A nanobody against a Nitratidesulfovibrio methyltransferase

An arginine stood out in the binding site of this methyltransferase from Nitratidesulfovibrio sp. HK-II. It projected from a strand near a histidine and a tyrosine, offering a positive charge for pairing and a long stem for packing. Beside these strands ran a loop of mixed acidic and hydrophobic character.

Target sequence: MGEDDDRFISIGDLCVRMLREAMPVSALGMVLDIGCGYGRLAHALLRDKGFTGRYYGLDILPQQIAWCQEHLGQDGRAHFRHLDLHNARYNPAGKYTVKDLDFSAMPRMDAVTFYSVFTHMYEADIRAYLQLAAPLLRPGGSLLCTAFLLNESSDEGERTGTTRYPMPHRLNAHARYFNAEDPLHAIGYAESAFLGLIGECGLRVDKVVPGSWCGRPVDGPFDPYQDMIIARRKD

Starting nanobody: DVQLVESGGGLVQPGGSLRLSCAASESSISDEDMAWYRQGPGEQRELVAVIFTDGDKDYADSVKGRFTISRDNAKNMVYLLMSNLRPEDTAVYYCNRFLAGPWGQGTQVTVSS

Co-folded model of the target and the binder:
Amino acid sequence: MGEDDDRFISIGDLCVRMLREAMPVSALGMVLDIGCGYGRLAHALLRDKGFTGRYYGLDILPQQIAWCQEHLGQDGRAHFRHLDLHNARYNPAGKYTVKDLDFSAMPRMDAVTFYSVFTHMYEADIRAYLQLAAPLLRPGGSLLCTAFLLNESSDEGERTGTTRYPMPHRLNAHARYFNAEDPLHAIGYAESAFLGLIGECGLRVDKVVPGSWCGRPVDGPFDPYQDMIIARRKD
Amino acid sequence: DVQLVESGGGLVQPGGSLRLSCAASESSISDEDMAWYRQGPGEQRELVAVIFTDGDKDYADSVKGRFTISRDNAKNMVYLLMSNLRPEDTAVYYCNRFLAGPWGQGTQVTVSS
């Protein structure tokens, strides 16, 4: 109860801290949390006095959604939905793909979030999610995602043995991964290629905050651990 | 796969009530999150209400307190009870699975004095 609960709470608090880089919590009227897991962001938002908005959490793992519905779903501000989407690692029997989803009638979102989601995905799926998410944003809304961005600092961490996730295995020109037997355990993308992908999907990168995952020193106001990217619709 | 037919629309005076029905066939909706949407003249289609498989519900702010979504899984039906209707509620109303297309013909609701 203690250590696992403390980690869950602290990760949720970190997720809210990241969102504050995009906008104040009081401006989060509509939040879509893709890959919500056990609801760490929802739990932190529901405890924040400034949050008066509405939250939708989506995940492909039905047990995690059932837990969220039971423990967090009594608050009328938060709603959780299981998406039976195919994913080779997490849901190989899934019926649907991202292209089968139709979000066109949803209210526009102040924030669409992908916390520790793209670190488990191939480029084609990342592109599909970005293409789905970009038109959901209202003017002034933000997409927030985390990733393992490969750059000079991550290369240094591999050379010095200080990285938590060395990426010795090459998937292609722009992607590397940690575990030879399980590429979707942790995938990193060349920084310029990943930010370019975001740009190709109708978004403009607004902010990148490097994290400490690769052994880099913490220079900024906080450590997102994974690299944090905030993007907005192109206007 | 699942076939959805909306009914129950019509002309009603402001302050009146209507009950819309969504009859599902070909497949059960008991394991599906179901929703009502609407599209007013010259407007984009918008979510009105959703009912999740666990019974949780959510409503657009414009209808909260006035509309009630419900389901009867044994009859394979979804309902929208609309109360205290306003001219702004005039629209074609559609039933569908939450976050899914394609769309049927819908049912017209017109609120006029």

All structures and binding outcomes here were predicted by computer, and none was measured. Residues are numbered sequentially along each chain, without an antibody numbering scheme.

In the starting complex, that arginine, target R81, met the binder's CDR1 and CDR3. CDR2 lay against target R54, Y56 and H79, while the binder's framework residues Y37 and L47 met the loop at target A105. Each design was compared with the baseline, the best design up to that point.

1. The CDR3 swap F98K was predicted to leave the binder less able to bind. The phenylalanine had rested against target Y56, R81 and M106, with a backbone hydrogen bond to R81, whereas the variant could not be placed reliably. Lysine probably sacrificed aromatic packing while bringing a like charge toward the arginine.

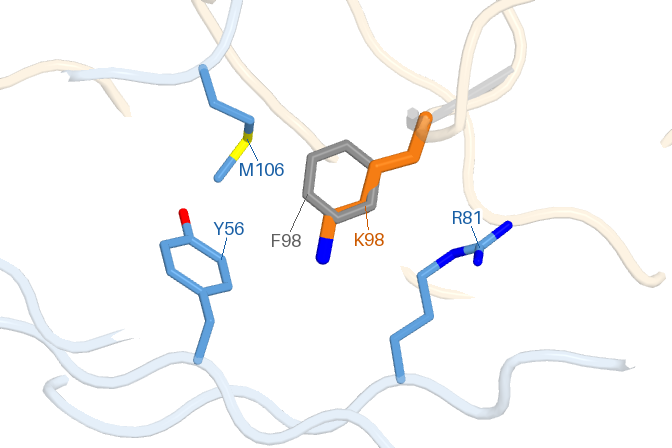
F98K laid onto the earlier design's pose, with the old side chain gray, the new one orange and target Y56, R81 and M106 blue. Throughout, dashed lines are the polar contacts of just the one model drawn; the discussion ignores those that don't recur across predictions.

2. With G101R, also in CDR3, modelled binding outperformed the baseline. Glycine had only grazed target D102. Arginine lay against that aspartate, formed a salt bridge with it and hydrogen-bonded to the backbone of target K99 and L101. Its reach and charge apparently suited the acidic loop, and the swap was carried forward.

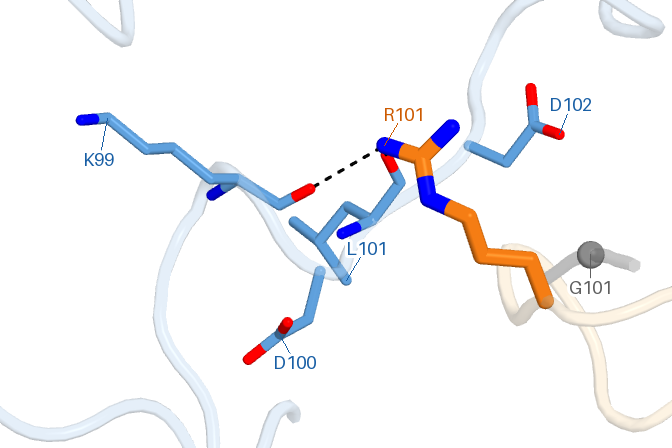
G101R with target K99, D100, L101 and D102.

3. Introducing D33Y in CDR1 was expected to lower binding sharply. The aspartate had leaned on target R81 and formed a salt bridge with it. No dependable complex emerged with tyrosine, plausibly because a bulky, neutral ring could not replace the charge pair.

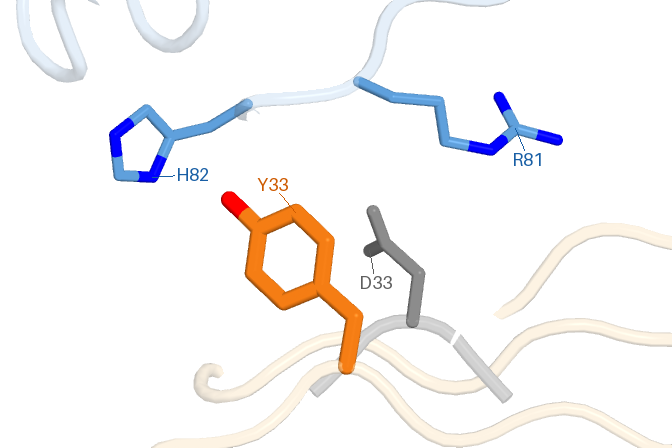
D33Y with target R81 and H82.

4. Predicted affinity for the CDR2 swap D58W went down steeply. The aspartate had made a salt bridge with target R54, hydrogen-bonded to target Y56 and touched target H79. The variant's placement was uncertain, and either lost charge or added bulk could have been responsible.

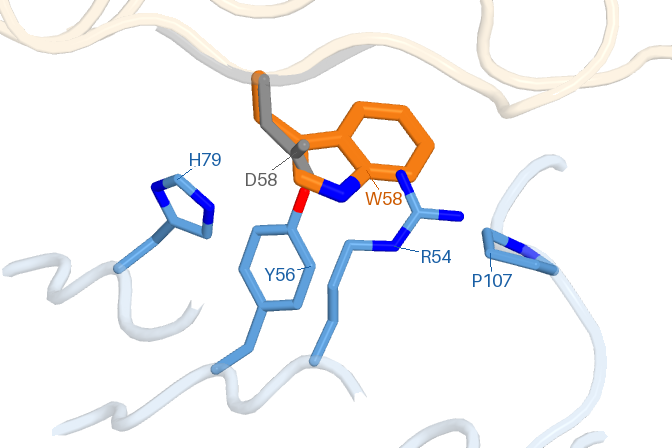
D58W laid onto the earlier design's pose, with target R54, Y56, H79 and P107.

5. For L99A in CDR3, computed affinity was far lower than the baseline's. Leucine had nestled against target F103 and M106 while its backbone hydrogen-bonded to that of target D102. Alanine gave no convincing binding arrangement, and its methyl group was probably too short to reach the hydrophobic patch.

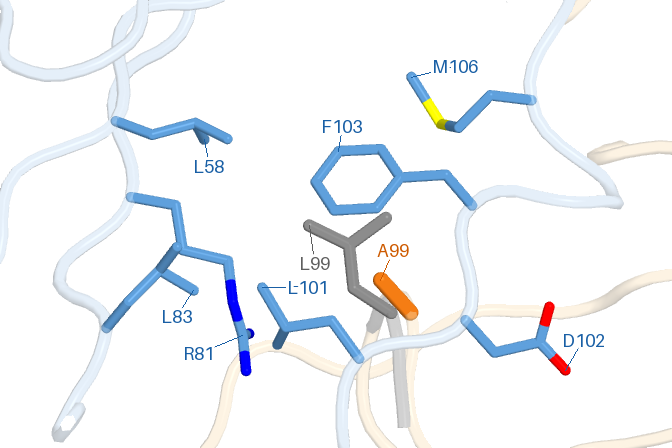
L99A laid onto the earlier design's pose, with target residues including D102, F103 and M106.

6. Calculations indicated that D56Y in CDR2 strongly disfavored complex formation. The aspartate had hydrogen-bonded to target H79, and the variant could not be positioned with confidence. A short carboxylate seemingly met the histidine in a way that the much longer tyrosine could not.

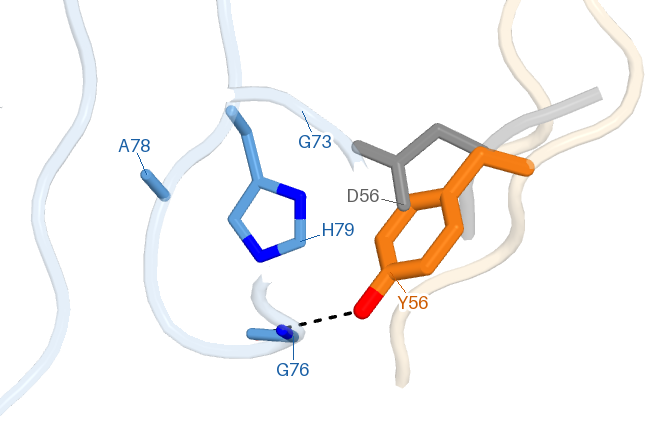
D56Y with target G73, G76, A78 and H79.

7. The D58I swap was predicted to leave the binder far less able to bind, and it yielded no trustworthy complex. Isoleucine, though much smaller than tryptophan, likewise offered no charge to target R54, and it had no polar group for target Y56. Bulk alone thus seemed an unlikely explanation at this position.

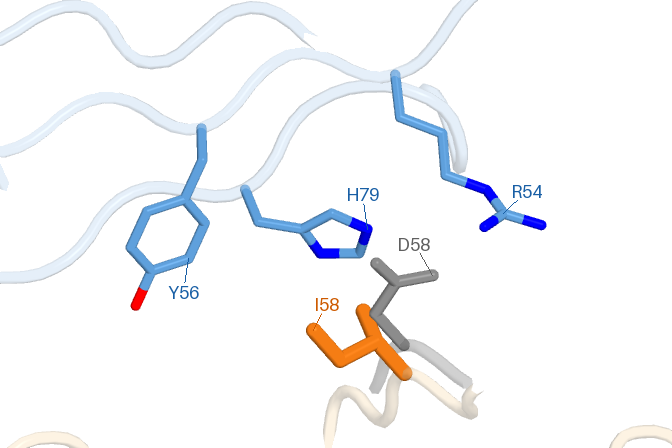
D58I with target R54, Y56 and H79.

8. With F52K in CDR2, modelled binding fell far short of the baseline. The phenylalanine had lain against target H79, while the lysine variant found no well-defined position. Loss of the ring contact was a likely cause, perhaps compounded by positive charge near target R81.

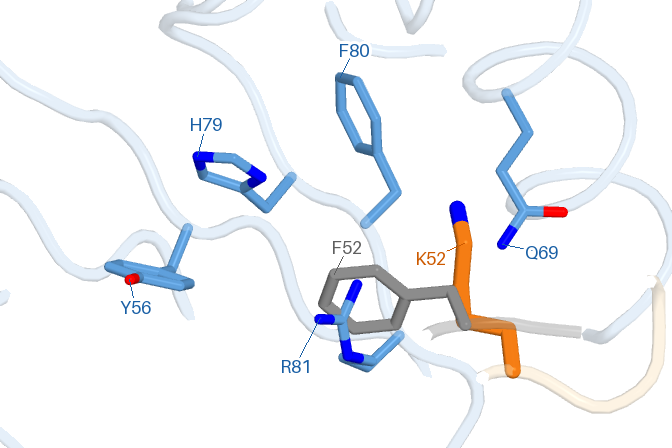
F52K with target Y56, Q69, H79, F80 and R81.

9. Introducing F52I was also expected to lower binding greatly. Isoleucine kept the position hydrophobic, yet no reliable complex resulted. Taken with the lysine design, this suggested that the surface around target H79 called for the flat face and reach of an aromatic ring.

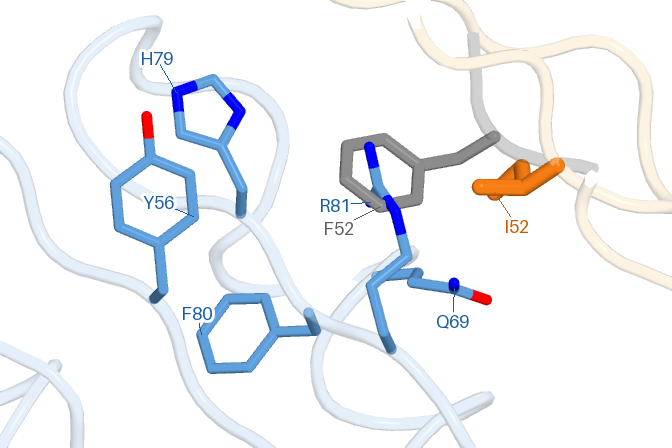
F52I with target Y56, Q69, H79, F80 and R81.

10. Predicted affinity for L99Q dropped a long way, and the variant's binding geometry remained unsettled. Glutamine had the length that alanine lacked, but it put a polar amide where leucine had met target F103 and M106. The patch appeared to require nonpolar character as well as size.

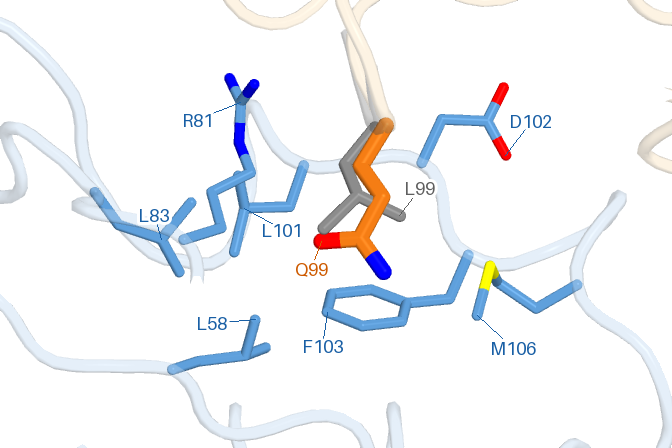
L99Q laid onto the earlier design's pose, with target residues including L58, F103 and M106.

11. For K57T in CDR2, computed affinity was similar to the baseline's. Lysine and threonine each merely brushed target H79, so there was probably little to gain or lose, even though both neighbors in the binder chain made hydrogen bonds to the target. The swap was not kept.

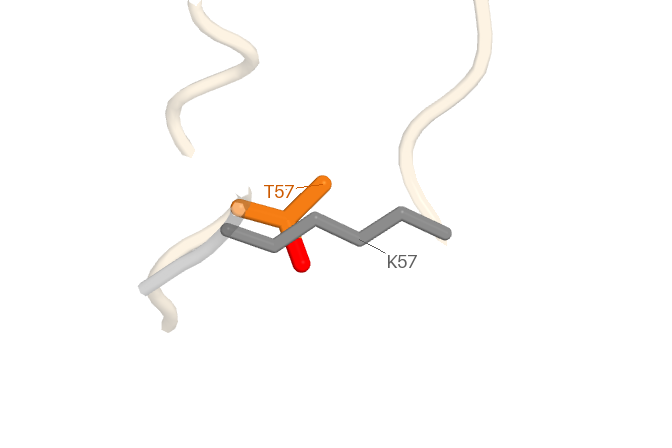
K57T, with no target residue close enough to be drawn.

12. Calculations indicated that D58S weighed heavily against complex formation, leaving the binder without a clear placement. Serine was small and could hydrogen-bond, but it could not form the salt bridge with target R54. With aromatic, aliphatic and polar replacements all faring poorly, the aspartate's charge was the likeliest requirement.

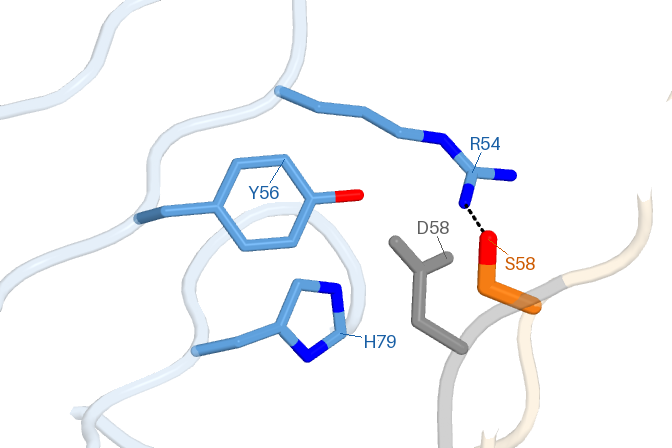
D58S with target R54, Y56 and H79.

13. The CDR3 swap A100L was predicted to leave the binder far better able to bind. Alanine had scarcely reached target D102, whereas leucine settled against target Y96, D100 and L101. Contacts also appeared elsewhere: binder F52 met target F80, binder D58 added packing against target R54, and binder R101 gained a backbone-to-backbone hydrogen bond with target D100. Filling space beside the loop may have seated the whole interface more closely. This design, which retained G101R, became the baseline.

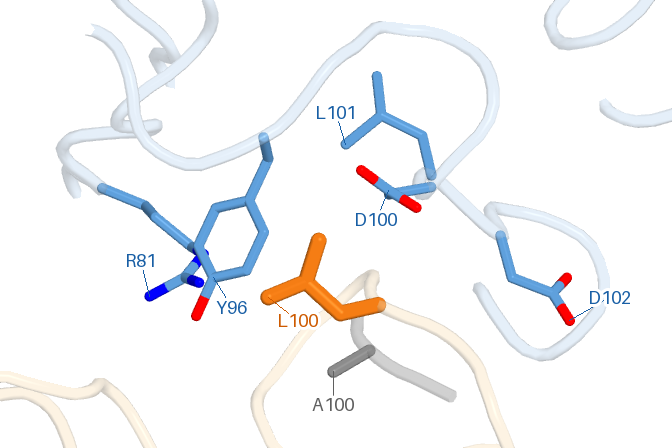
A100L with target R81, Y96, D100, L101 and D102.

14. With R97K in CDR3, modelled binding underperformed the baseline. Lysine preserved the hydrogen bond to target Y96, so the local contact did not explain the decline. Farther away, binder F52 gained contact with target R81, but binder D33 lost its packing and salt bridge there, and binder R45 parted from target A105. The cost may have come from a shift in how the binder sat.

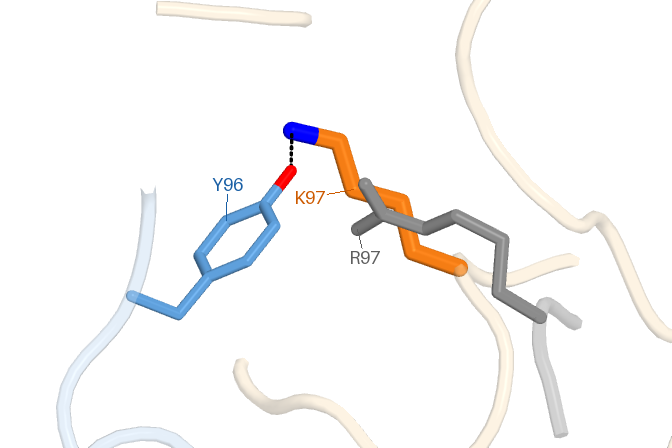
R97K with target Y96.

15. Introducing L99M was expected to raise binding. In the baseline, leucine touched target L58, R81, F103 and M106. Methionine kept all but the R81 contact and retained the backbone hydrogen bond with target D102. No new contact accounted for the gain, although the flexible, nonpolar chain may have fitted the patch more comfortably. The swap joined the baseline.

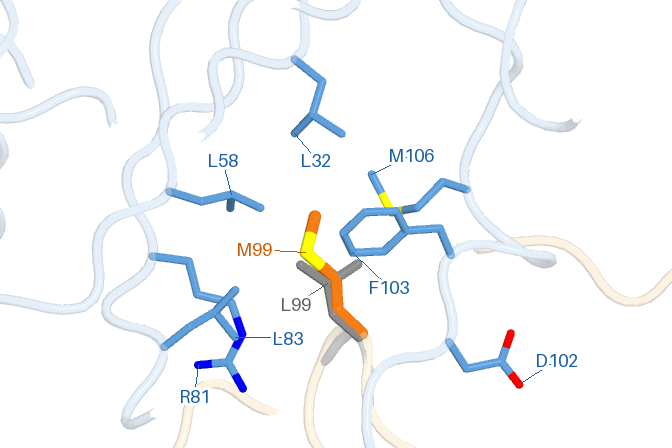
L99M with target residues including L58, R81, F103 and M106.

16. Predicted affinity for M99N went down sharply. Asparagine kept the backbone bond to target D102 and the contact with target F103, but no longer reached target L58 or M106. Binder D33 also lost its packing and salt bridge with target R81, and binder R45 left target A105. As with alanine and glutamine, too little nonpolar surface was the probable cause, and methionine stayed.

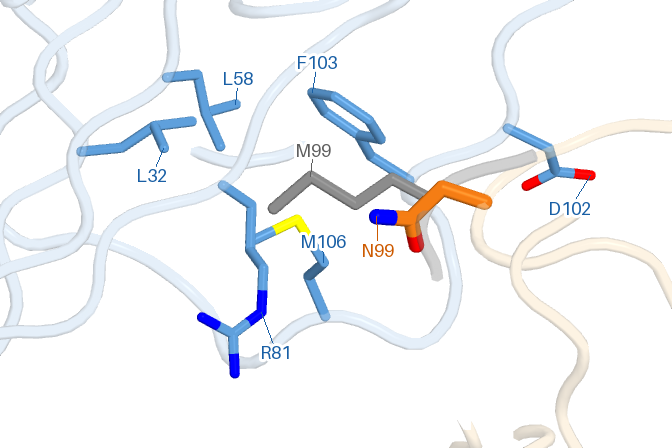
M99N with target residues including L58, D102, F103 and M106.

The best design overall was design 15, which combined L99M, A100L and G101R and was predicted to bind far better than the starting nanobody, with a confidently modelled interface.

Final nanobody: DVQLVESGGGLVQPGGSLRLSCAASESSISDEDMAWYRQGPGEQRELVAVIFTDGDKDYADSVKGRFTISRDNAKNMVYLLMSNLRPEDTAVYYCNRFMLRPWGQGTQVTVSS

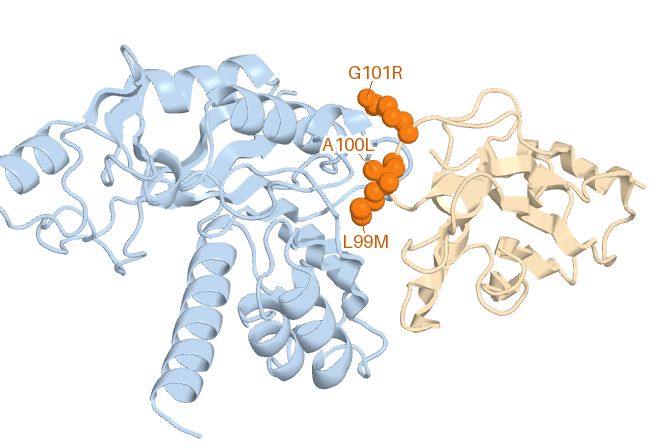
The whole final complex, with the target pale blue, the binder pale orange and the side chains that differ from the start as orange spheres.

The predictions favored a binder whose CDR3 engaged the target loop through consecutive, substantial side chains. Binder position 98 preferred phenylalanine to lysine against target Y56, R81 and M106. Position 99 needed a sizeable nonpolar residue for target L58, F103 and M106, with methionine ahead of leucine. Position 100 gained greatly from leucine beside target Y96, and position 101 gained from an arginine that paired with target D102.

Along the target's strands, the predictions favored keeping the binder's aspartates, D33 for target R81, D56 for target H79 and D58 for target R54 and Y56, together with the ring of binder F52. Binder position 57 tolerated threonine, while position 97 preferred arginine even to lysine. The swaps to avoid were those that neutralized these aspartates, removed the aromatic rings at 52 or 98, or put a small or polar side chain at 99.